The target is uracil-DNA glycosylase from Streptococcus agalactiae serotype III, a repair enzyme that removes uracil from DNA. The site combines polar loops with a more hydrophobic patch of proline, leucine and tyrosine, bordered by an arginine. The binder is a 124-residue nanobody. All structures here are computed, so every effect on binding is a prediction rather than a measurement.

Target sequence: MKHSSWHDLIKRELPNHYYNKINTFMDAVYESGIVYPPRDKVFNAIQITPLENVKVVIIGQDPYHGPQQAQGLSFSVPDNLPAPPSLQNILKELAEDIGSRSHHDLTSWAQQGVLLLNACLTVPEHQANGHAGLIWEPFTDAVIKVVNQKETPVVFILWGGYARKKKSLIDNPIHHIIESPHPSPLSAYRGFFGSRPFSRTNHFLEEEGINEIDWLN

Starting binder: QVQLVESGGGLVQPGGSLRLSCAASGFTFSDYDMNWVRQPPGKGLEWVSGISPDSKPIVYADSVEGRFTIIRDNDKKMVYLQMTSLKTEDTAVYYCAKDLEPDDGGDPTNFVHEGQGTQVTVSS

A model of the two together, with the target as the first chain:
């Protein structure tokens, strides 16, 4: 839709002047040190996936903190980098659930309507969670609330306790929630493996008459 | 304060063995998954192995499975990595890592404490 606007709807869910606070924060941290993702990719999740196109939401914690990894999409790294452990397990479950996918870059999922949203959108180099709790969580909670207000069904995939805490923001009954433990190396054995989130998502979308996600693309 | 102190690295020839140790303090060690991660020269962090509080499960990266063994001692608050059949590609700084949350943590490469690590060099 030509007039889809994350901006105005997110703004309604935020305190006054919160975008100014975000811009001031970003100016300070990107000037003072090495921060990931690159500044022009901080909002990549909502830029690549317009609100009207959102079919699925996957929530991550914060960006990868190593060079070249984070590109503004949760769990995604460029294809030329090794898949981090959680992404390896995501792709392993996908292989058992639907089929094998060799790409580490998840941009094609985002282009099909998968909102790959981290709760914290920036991280200082090598300082995992270094920006957690500072500025981003009211904004990314607002994103989730905006998706919850959609009049079309959305599948929310909630991996792990951090993501499951966002469940209280998803109270519109037209949406579907798929929960499991996190795909991290150890927690994956506590119920992520075998959870089949990809085929279960497509089953729900098909029942609602919504085009499926090609998870192998 | 959380502290993880790695030791036991060194120079070894291909095919050799080393045992790394990690002394943990400042948290309830027996509640947390523990991991080994490594940073090869000029590259990013790479996950190696993880072990749950009761050692069930234990998991390994494909590149080290069958060659490395992770062990924990909850009474001593220690994690070990027994490495055998070492290859030149195992050359790296090795770090132990604590998950952020008990049993529901995130990707271990995101939770490396910025400690010294311990250098392993495999060279003929």
């Amino acid at each position: 839709m030509k007039h889809s606007s994350w901006h105005d709807l997110i703004k309604r869910e935020l305190p006054n002047h919160y975008y100014n606070k975000i811009n001031t924060f970003m100016d300070a941290v990107y000037e003072s040190g090495i921060v990931y993702p690159p500044r022009d990719k901080v909002f990549n999740a909502i830029q690549i996936t317009p609100l009207e196109n959102v079919k699925v939401v996957i929530i991550g914690q914060d960006p990868y903190h190593g060079p070249q990894q984070a590109q503004g999409l949760s769990f995604s790294v460029p294809d030329n980098l090794p898949a981090p452990p959680s992404l390896q397990n995501i792709l392993k479950e996908l292989a058992e659930d639907i089929g094998s996918r060799s790409h580490h870059d998840l941009t094609s999922w985002a282009q099909q309507g998968v909102l790959l949203l981290n709760a914290c959108l920036t991280v200082p180099e090598h300082q995992a969670n270094g920006h957690a709790g500072l500025i981003w969580e009211p904004f990314t909670d607002a994103v989730i609330k905006v998706v919850n207000q959609k009049e079309t069904p959305v599948v929310f995939i909630l991996w792990g306790g951090y993501a499951r805490k966002k469940k209280s923001l998803i109270d519109n009954p037209i949406h579907h929630i798929i929960e499991s433990p996190h795909p991290s190396p150890l927690s994956a054995y506590r119920g992520f493996f075998g959870s089949r989130p990809f085929s279960r998502t497509n089953h729900f979308l098909e029942e609602e008459g919504i085009n499926e996600i090609d998870w192998l693309n | 304060q959380v502290q993880l102190v790695e030791s036991g690295g060194g120079l070894v020839q291909p095919g050799g063995s080393l045992r790394l140790s990690c002394a943990a303090s400042g948290f309830t060690f027996s509640d947390y998954d523990m991991n080994w991660v490594r940073q090869p020269p000029g590259k990013g962090l790479e996950w190696v192995s993880g072990i749950s509080p009761d050692s069930k499960p234990i998991v390994y990266a494909d590149s080290v499975e069958g060659r490395f063994t992770i062990i924990r001692d909850n009474d001593k608050k220690m994690v070990y990595l027994q490495m055998t059949s070492l290859k030149t590609e195992d050359t790296a700084v090795y770090y132990c890592a604590k998950d952020l949350e008990p049993d529901d943590g995130g990707d271990p490469t995101n939770f490396v404490h910025e400690g010294q690590g311990t250098q392993v060099t495999v060279s003929s």

Numbering runs sequentially along each chain and follows no antibody scheme. In the starting design, binder Trp47, Pro57 and Val59 cover the patch formed by target Pro85, Pro185, Leu186 and Tyr189, while binder Asp33 forms a salt bridge with target Arg190. The remaining contacts come from CDR3, the long third binding loop.

## Variant 1: Gly105Gln

Binder Gly105, in the middle of CDR3, only grazes target His182, Ser184 and Ser187. Gly105Gln renders the binder neither more nor less potent in the prediction, and the starting design remains the current lead. Glutamine brushes the same residues without engaging them. Elsewhere in the loop, polar contacts are both gained and lost, and they may cancel out.

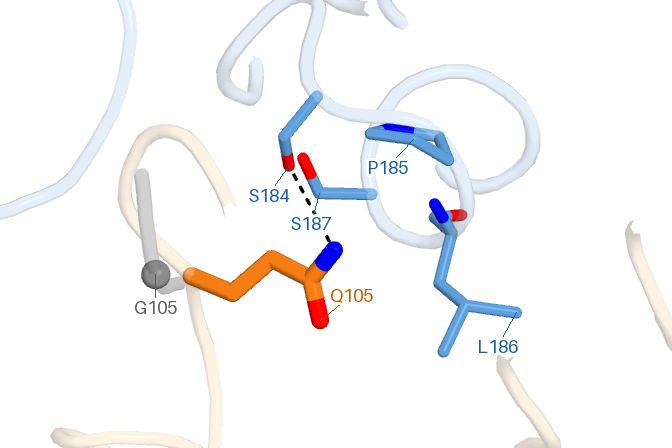
Gly105Gln, with the old residue in gray, the new one in orange, and target Ser184, Pro185, Leu186 and Ser187 in blue. In every panel, a dashed line is a polar contact in that particular model; the discussion ignores those that don't recur across predictions.

## Variant 2: Gly106Thr

The neighboring binder Gly106 lies just within reach of target Gln61, His182 and Ser184. When Gly106Thr is introduced, predicted binding improves, and this variant becomes the current lead.

Threonine itself makes little contact, but the interactions around it change. Binder Asp104 gains a salt bridge to target Arg164, and binder Asp107 settles against target His182 while losing its packing on target Ser86 and its bond to that residue's backbone. Binder Asp103 loses a hydrogen bond to target Arg190. A beta-branched residue in place of flexible glycine may hold the loop in a more suitable shape.

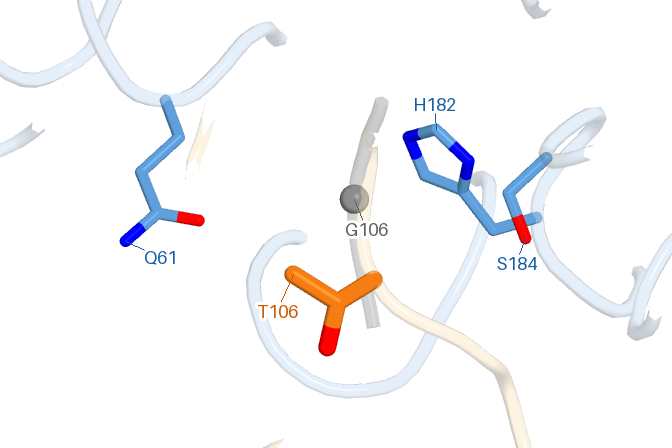
Gly106Thr beside target Gln61, His182 and Ser184.

## Variant 3: Thr106Asn

Binder Thr106 has only glancing contact with target His182 and Ser184. The Thr106Asn variant is predicted to perform worse than the current lead, so threonine stays. Asparagine forms no firm contact, and farther along the loop binder Thr109 and Asn110 lose interactions with target Tyr64, Gln61 and Asn129. This suggests that position 106 acts through loop shape, which asparagine would constrain less.

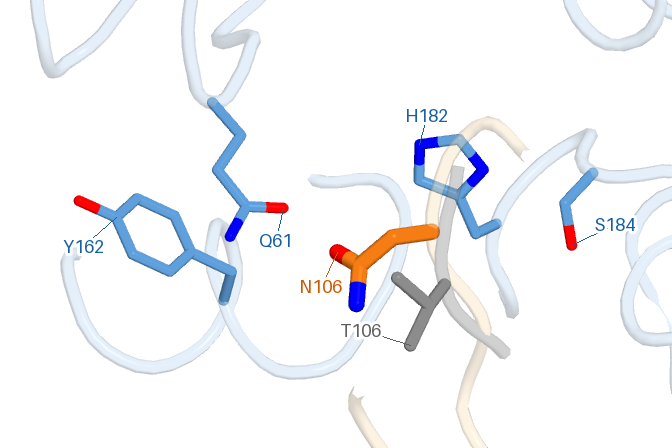
Thr106Asn with target Gln61, Tyr162, His182 and Ser184.

## Variant 4: Thr109Lys

Binder Thr109 rests against target Tyr64, and its backbone hydrogen-bonds to target His65. Compared with the current lead, Thr109Lys is judged better in computed binding and is carried forward.

Lysine keeps both interactions, lies along target Pro63, and reaches target Asp62 with a salt bridge and a hydrogen bond to its backbone. A long aliphatic stem ending in a positive charge seems well matched to this loop. The benefit apparently outweighs losses elsewhere, including the salt bridge from binder Asp104 to target Arg164.

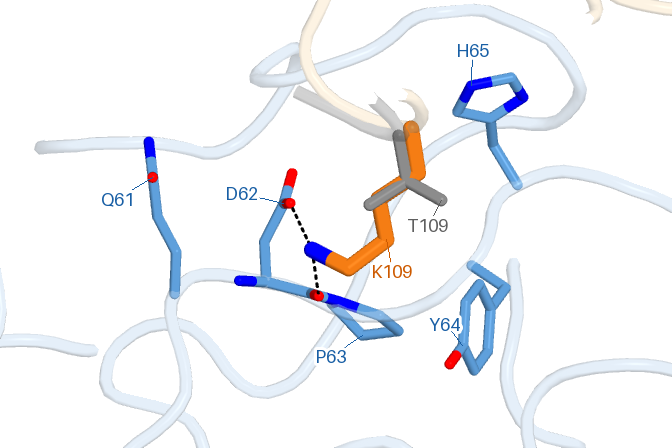
Thr109Lys with target Gln61, Asp62, Pro63, Tyr64 and His65.

## Variant 5: Phe111Leu

Binder Phe111, late in CDR3, sits at the rim of the interface and scarcely reaches target Ala128. What Phe111Leu does is boost predicted binding, and it joins Gly106Thr and Thr109Lys in the current lead. Leucine is just as peripheral and nothing else changes at the interface, so the contacts do not explain the gain.

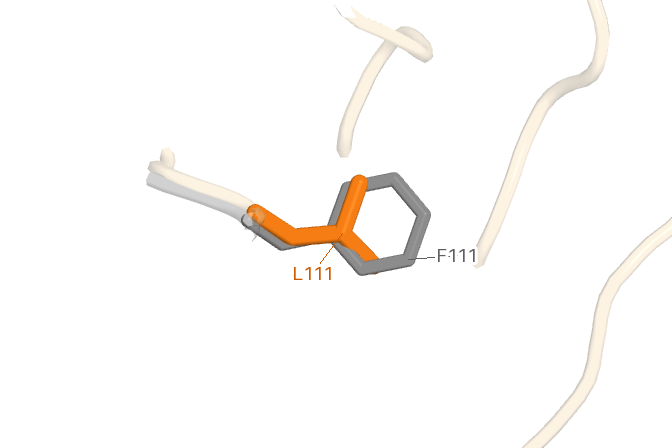
Phe111Leu, with no target residue near enough to be drawn.

## Variant 6: Lys109Gly

Binder Lys109 engages the target loop from Asp62 to His65. Carrying Lys109Gly, the modeled complex appears far less stable than the current lead, and lysine is retained. Glycine loses the salt bridge, hydrogen bonds and packing, leaving faint contact with target His65 and Ala128. New contacts at binder Glu101 and Asp104 do not compensate, which points to the lysine as an anchor.

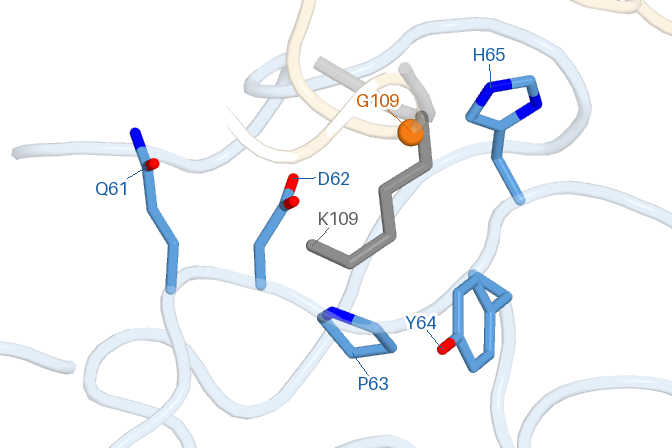
Lys109Gly beside the target stretch from Gln61 to His65.

## Variant 7: Asp104Tyr

Binder Asp104 hydrogen-bonds to the backbone of target Gly161, at the start of a helix. Asp104Tyr is predicted to render the binder less potent and is not kept.

Tyrosine makes broader contact, lying against target Gly160, Gly161, Arg164 and Pro181, with hydrogen bonds to Arg164 and, backbone to backbone, to His182. The bond to Gly161 is gone, however. A small acidic side chain generally suits the exposed amides at a helix's first turn, and that may be worth more than the added packing.

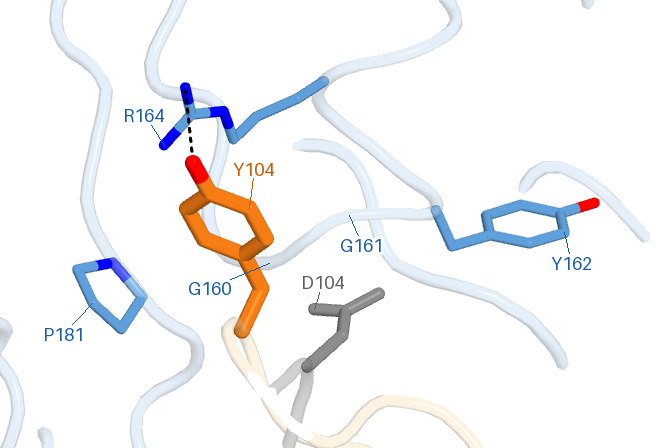
Asp104Tyr among target Gly160, Gly161, Tyr162, Arg164 and Pro181.

## Variant 8: Asp107Gln

In the current lead, binder Asp107 hydrogen-bonds to the side chain of target Ser86 and leans on target His182. When Asp107Gln is introduced, computed binding is greatly weakened, so aspartate stays. Glutamine hydrogen-bonds to His182 instead of Ser86, and the backbone of binder Asn110 loses its bond to target Asn129. The extra length, the missing charge or both could be responsible.

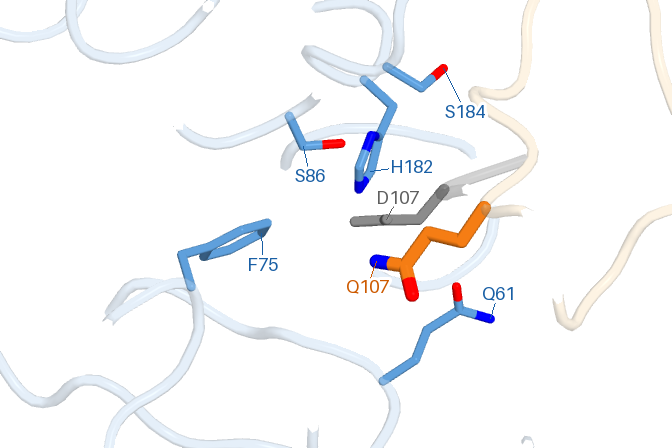
Asp107Gln with target Gln61, Phe75, Ser86, His182 and Ser184.

## Variant 9: Asp107Thr

Threonine now replaces the same binder aspartate between target Ser86 and His182. The Asp107Thr variant is predicted to perform far worse than the current lead and is set aside.

Threonine only skims target Gln61 and Asn129, and the binder shifts on the target. Binder Pro108 leaves target Pro85 and Pro185, and binder Asp104 loses its bond to target Gly161. Since both a longer and a compact neutral residue fare badly, aspartate's charge and geometry probably help seat the loop.

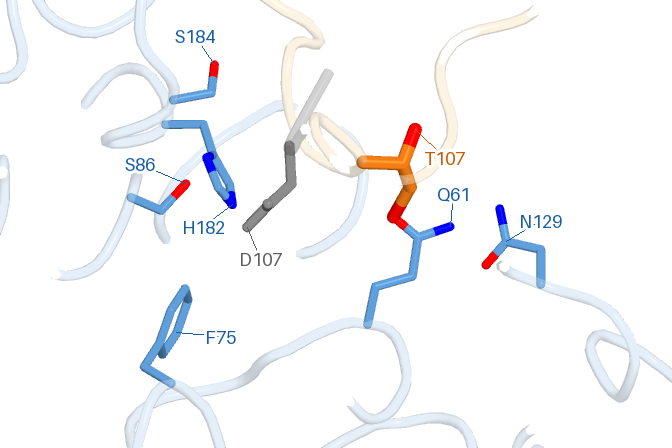
Asp107Thr with target Gln61, Phe75, Ser86, Asn129, His182 and Ser184.

## Variant 10: Thr106Glu

Binder Thr106 at this stage only brushes target Ser184. Set against the current lead, Thr106Glu is judged worse in predicted binding and is dropped. Glutamate approaches target Gln61 and Ser184 without finding a firm partner, and other contacts hold. The contacts offer no clear cause, although glutamate, like glycine and asparagine, lacks threonine's beta branch.

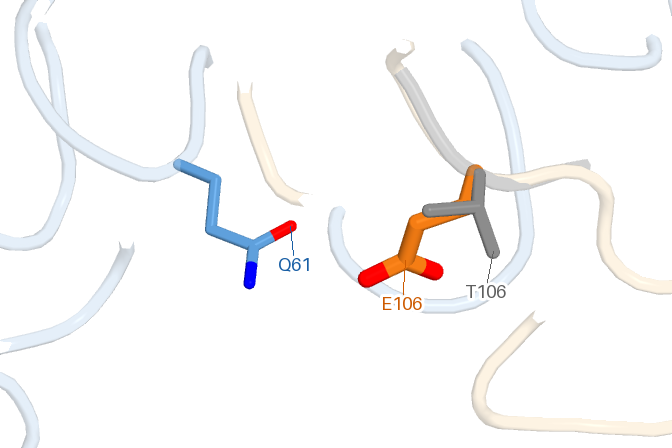
Thr106Glu near target Gln61.

## Variant 11: Gly50Arg

Binder Gly50, on the strand leading into CDR2, makes marginal contact with target Leu186. Gly50Arg sharply reduces predicted binding, and the current lead stands. The complex cannot be modeled with confidence, so the arginine's contacts are unknown. One possibility is that a long, charged side chain finds no room where the binder meets the hydrophobic patch.

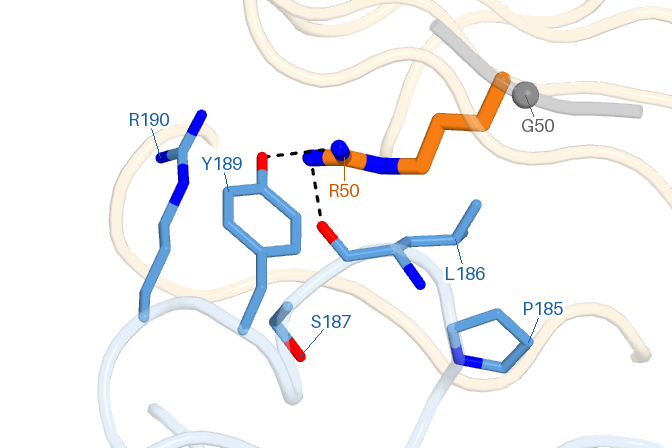
Gly50Arg with target Pro185, Leu186, Ser187, Tyr189 and Arg190.

## Variant 12: Val59Tyr

Binder Val59, on the strand leaving CDR2, nestles against target Pro185, Leu186 and Tyr189. With Val59Tyr, the modeled complex appears much less stable than the current lead, so valine is kept. Tyrosine still meets Pro185 and Tyr189 but loses Leu186, and new contacts at binder Asp104 and Thr106 do not make up the difference. The ring is probably too large for the space that valine fills.

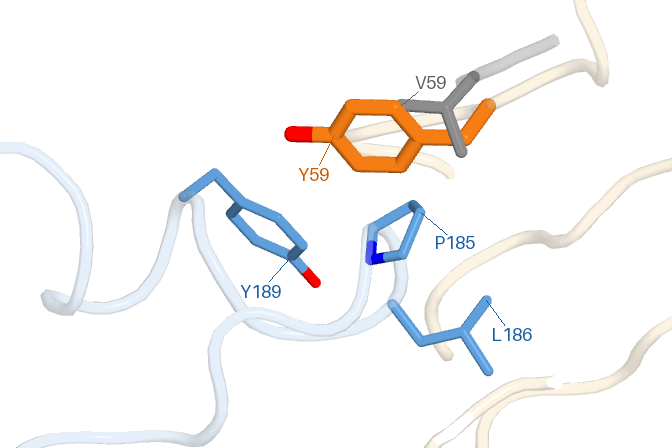
Val59Tyr against target Pro185, Leu186 and Tyr189.

## Variant 13: Ser52Lys

Binder Ser52, in CDR2, lightly touches target Leu186 and Arg190. Ser52Lys renders the binder far less potent in the prediction and is not adopted. Lysine presses against both residues, bringing its positive charge close to that of Arg190. Repulsion, perhaps with some crowding, likely outweighs the added packing.

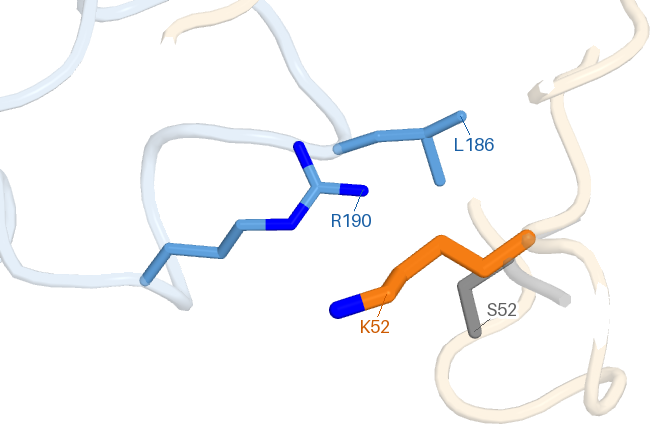
Ser52Lys beside target Leu186 and Arg190.

## Variant 14: Asn110Ser

Binder Asn110 hydrogen-bonds to target Asp62 and Asn129 through its side chain, and to Asn129 through its backbone as well. Introducing Asn110Ser weakens predicted binding, so the current lead keeps asparagine. Serine preserves the Asp62 and backbone bonds but loses the side-chain bond to Asn129, presumably because it is too short to span both partners. New packing of binder Leu45 on target His65 and binder Val112 on target Ala128 does not offset the loss.

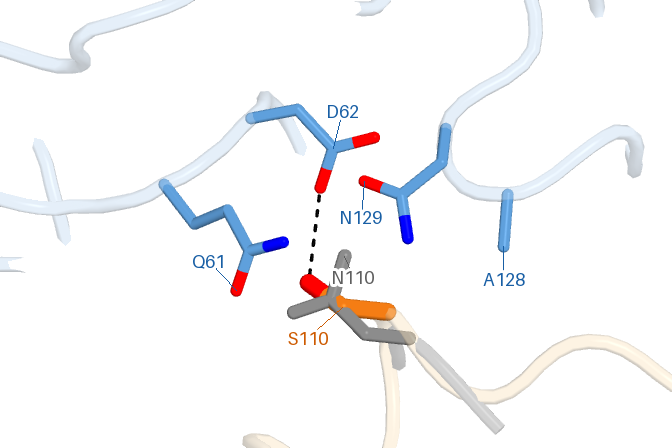
Asn110Ser with target Gln61, Asp62, Ala128 and Asn129.

## Variant 15: Gly105Leu

Binder Gly105 still sits loosely beside target His182, Ser184 and Ser187. The Gly105Leu variant is expected to perform far worse than the current lead, and glycine stays.

Leucine adds packing against target Leu186 and Ser187, and binder Pro108 gains contact with target Ser184, so the contacts do not account for the decline. Size alone is a doubtful explanation, because glutamine is tolerated in the starting design. Leucine's branched, nonpolar shape may fit poorly, or the loop may have become less accommodating.

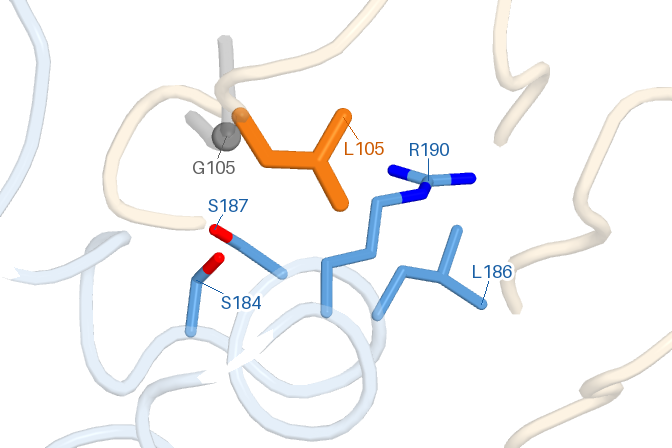
Gly105Leu with target Ser184, Leu186, Ser187 and Arg190.

## Variant 16: Ser52Asp

Aspartate replaces binder Ser52, which lies at the fringe of target Leu186 and Arg190. In computed binding, Ser52Asp is judged about equivalent to the current lead, which is left unchanged. Aspartate forms a salt bridge with Arg190, but binder Asp33 already pairs with that arginine, and the cost of desolvating another charge may cancel the benefit. Taken with Ser52Lys, this suggests that the position tolerates a small acid but not a long base.

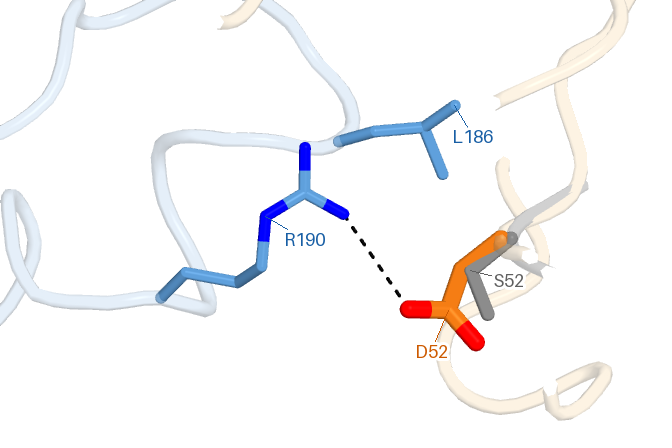
Ser52Asp beside target Leu186 and Arg190.

## The best design

The best design overall is Gly106Thr/Thr109Lys/Phe111Leu. It is predicted to bind far better than the starting design, and its interface is modeled with confidence.

Final binder: QVQLVESGGGLVQPGGSLRLSCAASGFTFSDYDMNWVRQPPGKGLEWVSGISPDSKPIVYADSVEGRFTIIRDNDKKMVYLQMTSLKTEDTAVYYCAKDLEPDDGTDPKNLVHEGQGTQVTVSS

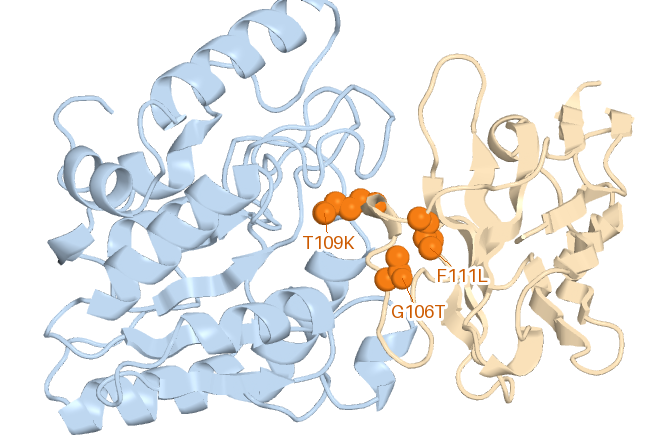
The whole final complex, with the target in pale blue, the binder in pale orange and the side chains of Gly106Thr/Thr109Lys/Phe111Leu as orange spheres.

## What this target wants from a binder

The predictions favor a CDR3 with well-placed polar side chains. Binder Asp107, between target Ser86 and His182, and binder Lys109, reaching target Asp62, appear to be the main anchors. Binder Asn110 supports them by bridging target Asp62 and Asn129, as does binder Asp104 at the backbone of target Gly161. Threonine at binder position 106 and leucine at 111 are preferred despite making little contact.

The hydrophobic patch of target Pro85, Pro185, Leu186 and Tyr189 is covered by binder Trp47, Pro57, Val59 and Pro108, with binder Asp33 pairing with target Arg190 alongside. Of these binder residues only Val59 is varied, and the compact aliphatic side chain is strongly favored over tyrosine.

On the binder, the predictions argue against long, positive side chains at 50 and 52, tyrosine at 59 or 104, leucine at 105, neutral replacements at 107, and shortening 109 or 110. Added contact is an unreliable guide at this site: Asp104Tyr, Ser52Lys and Gly105Leu each touch more of the target, and each is predicted to bind less well.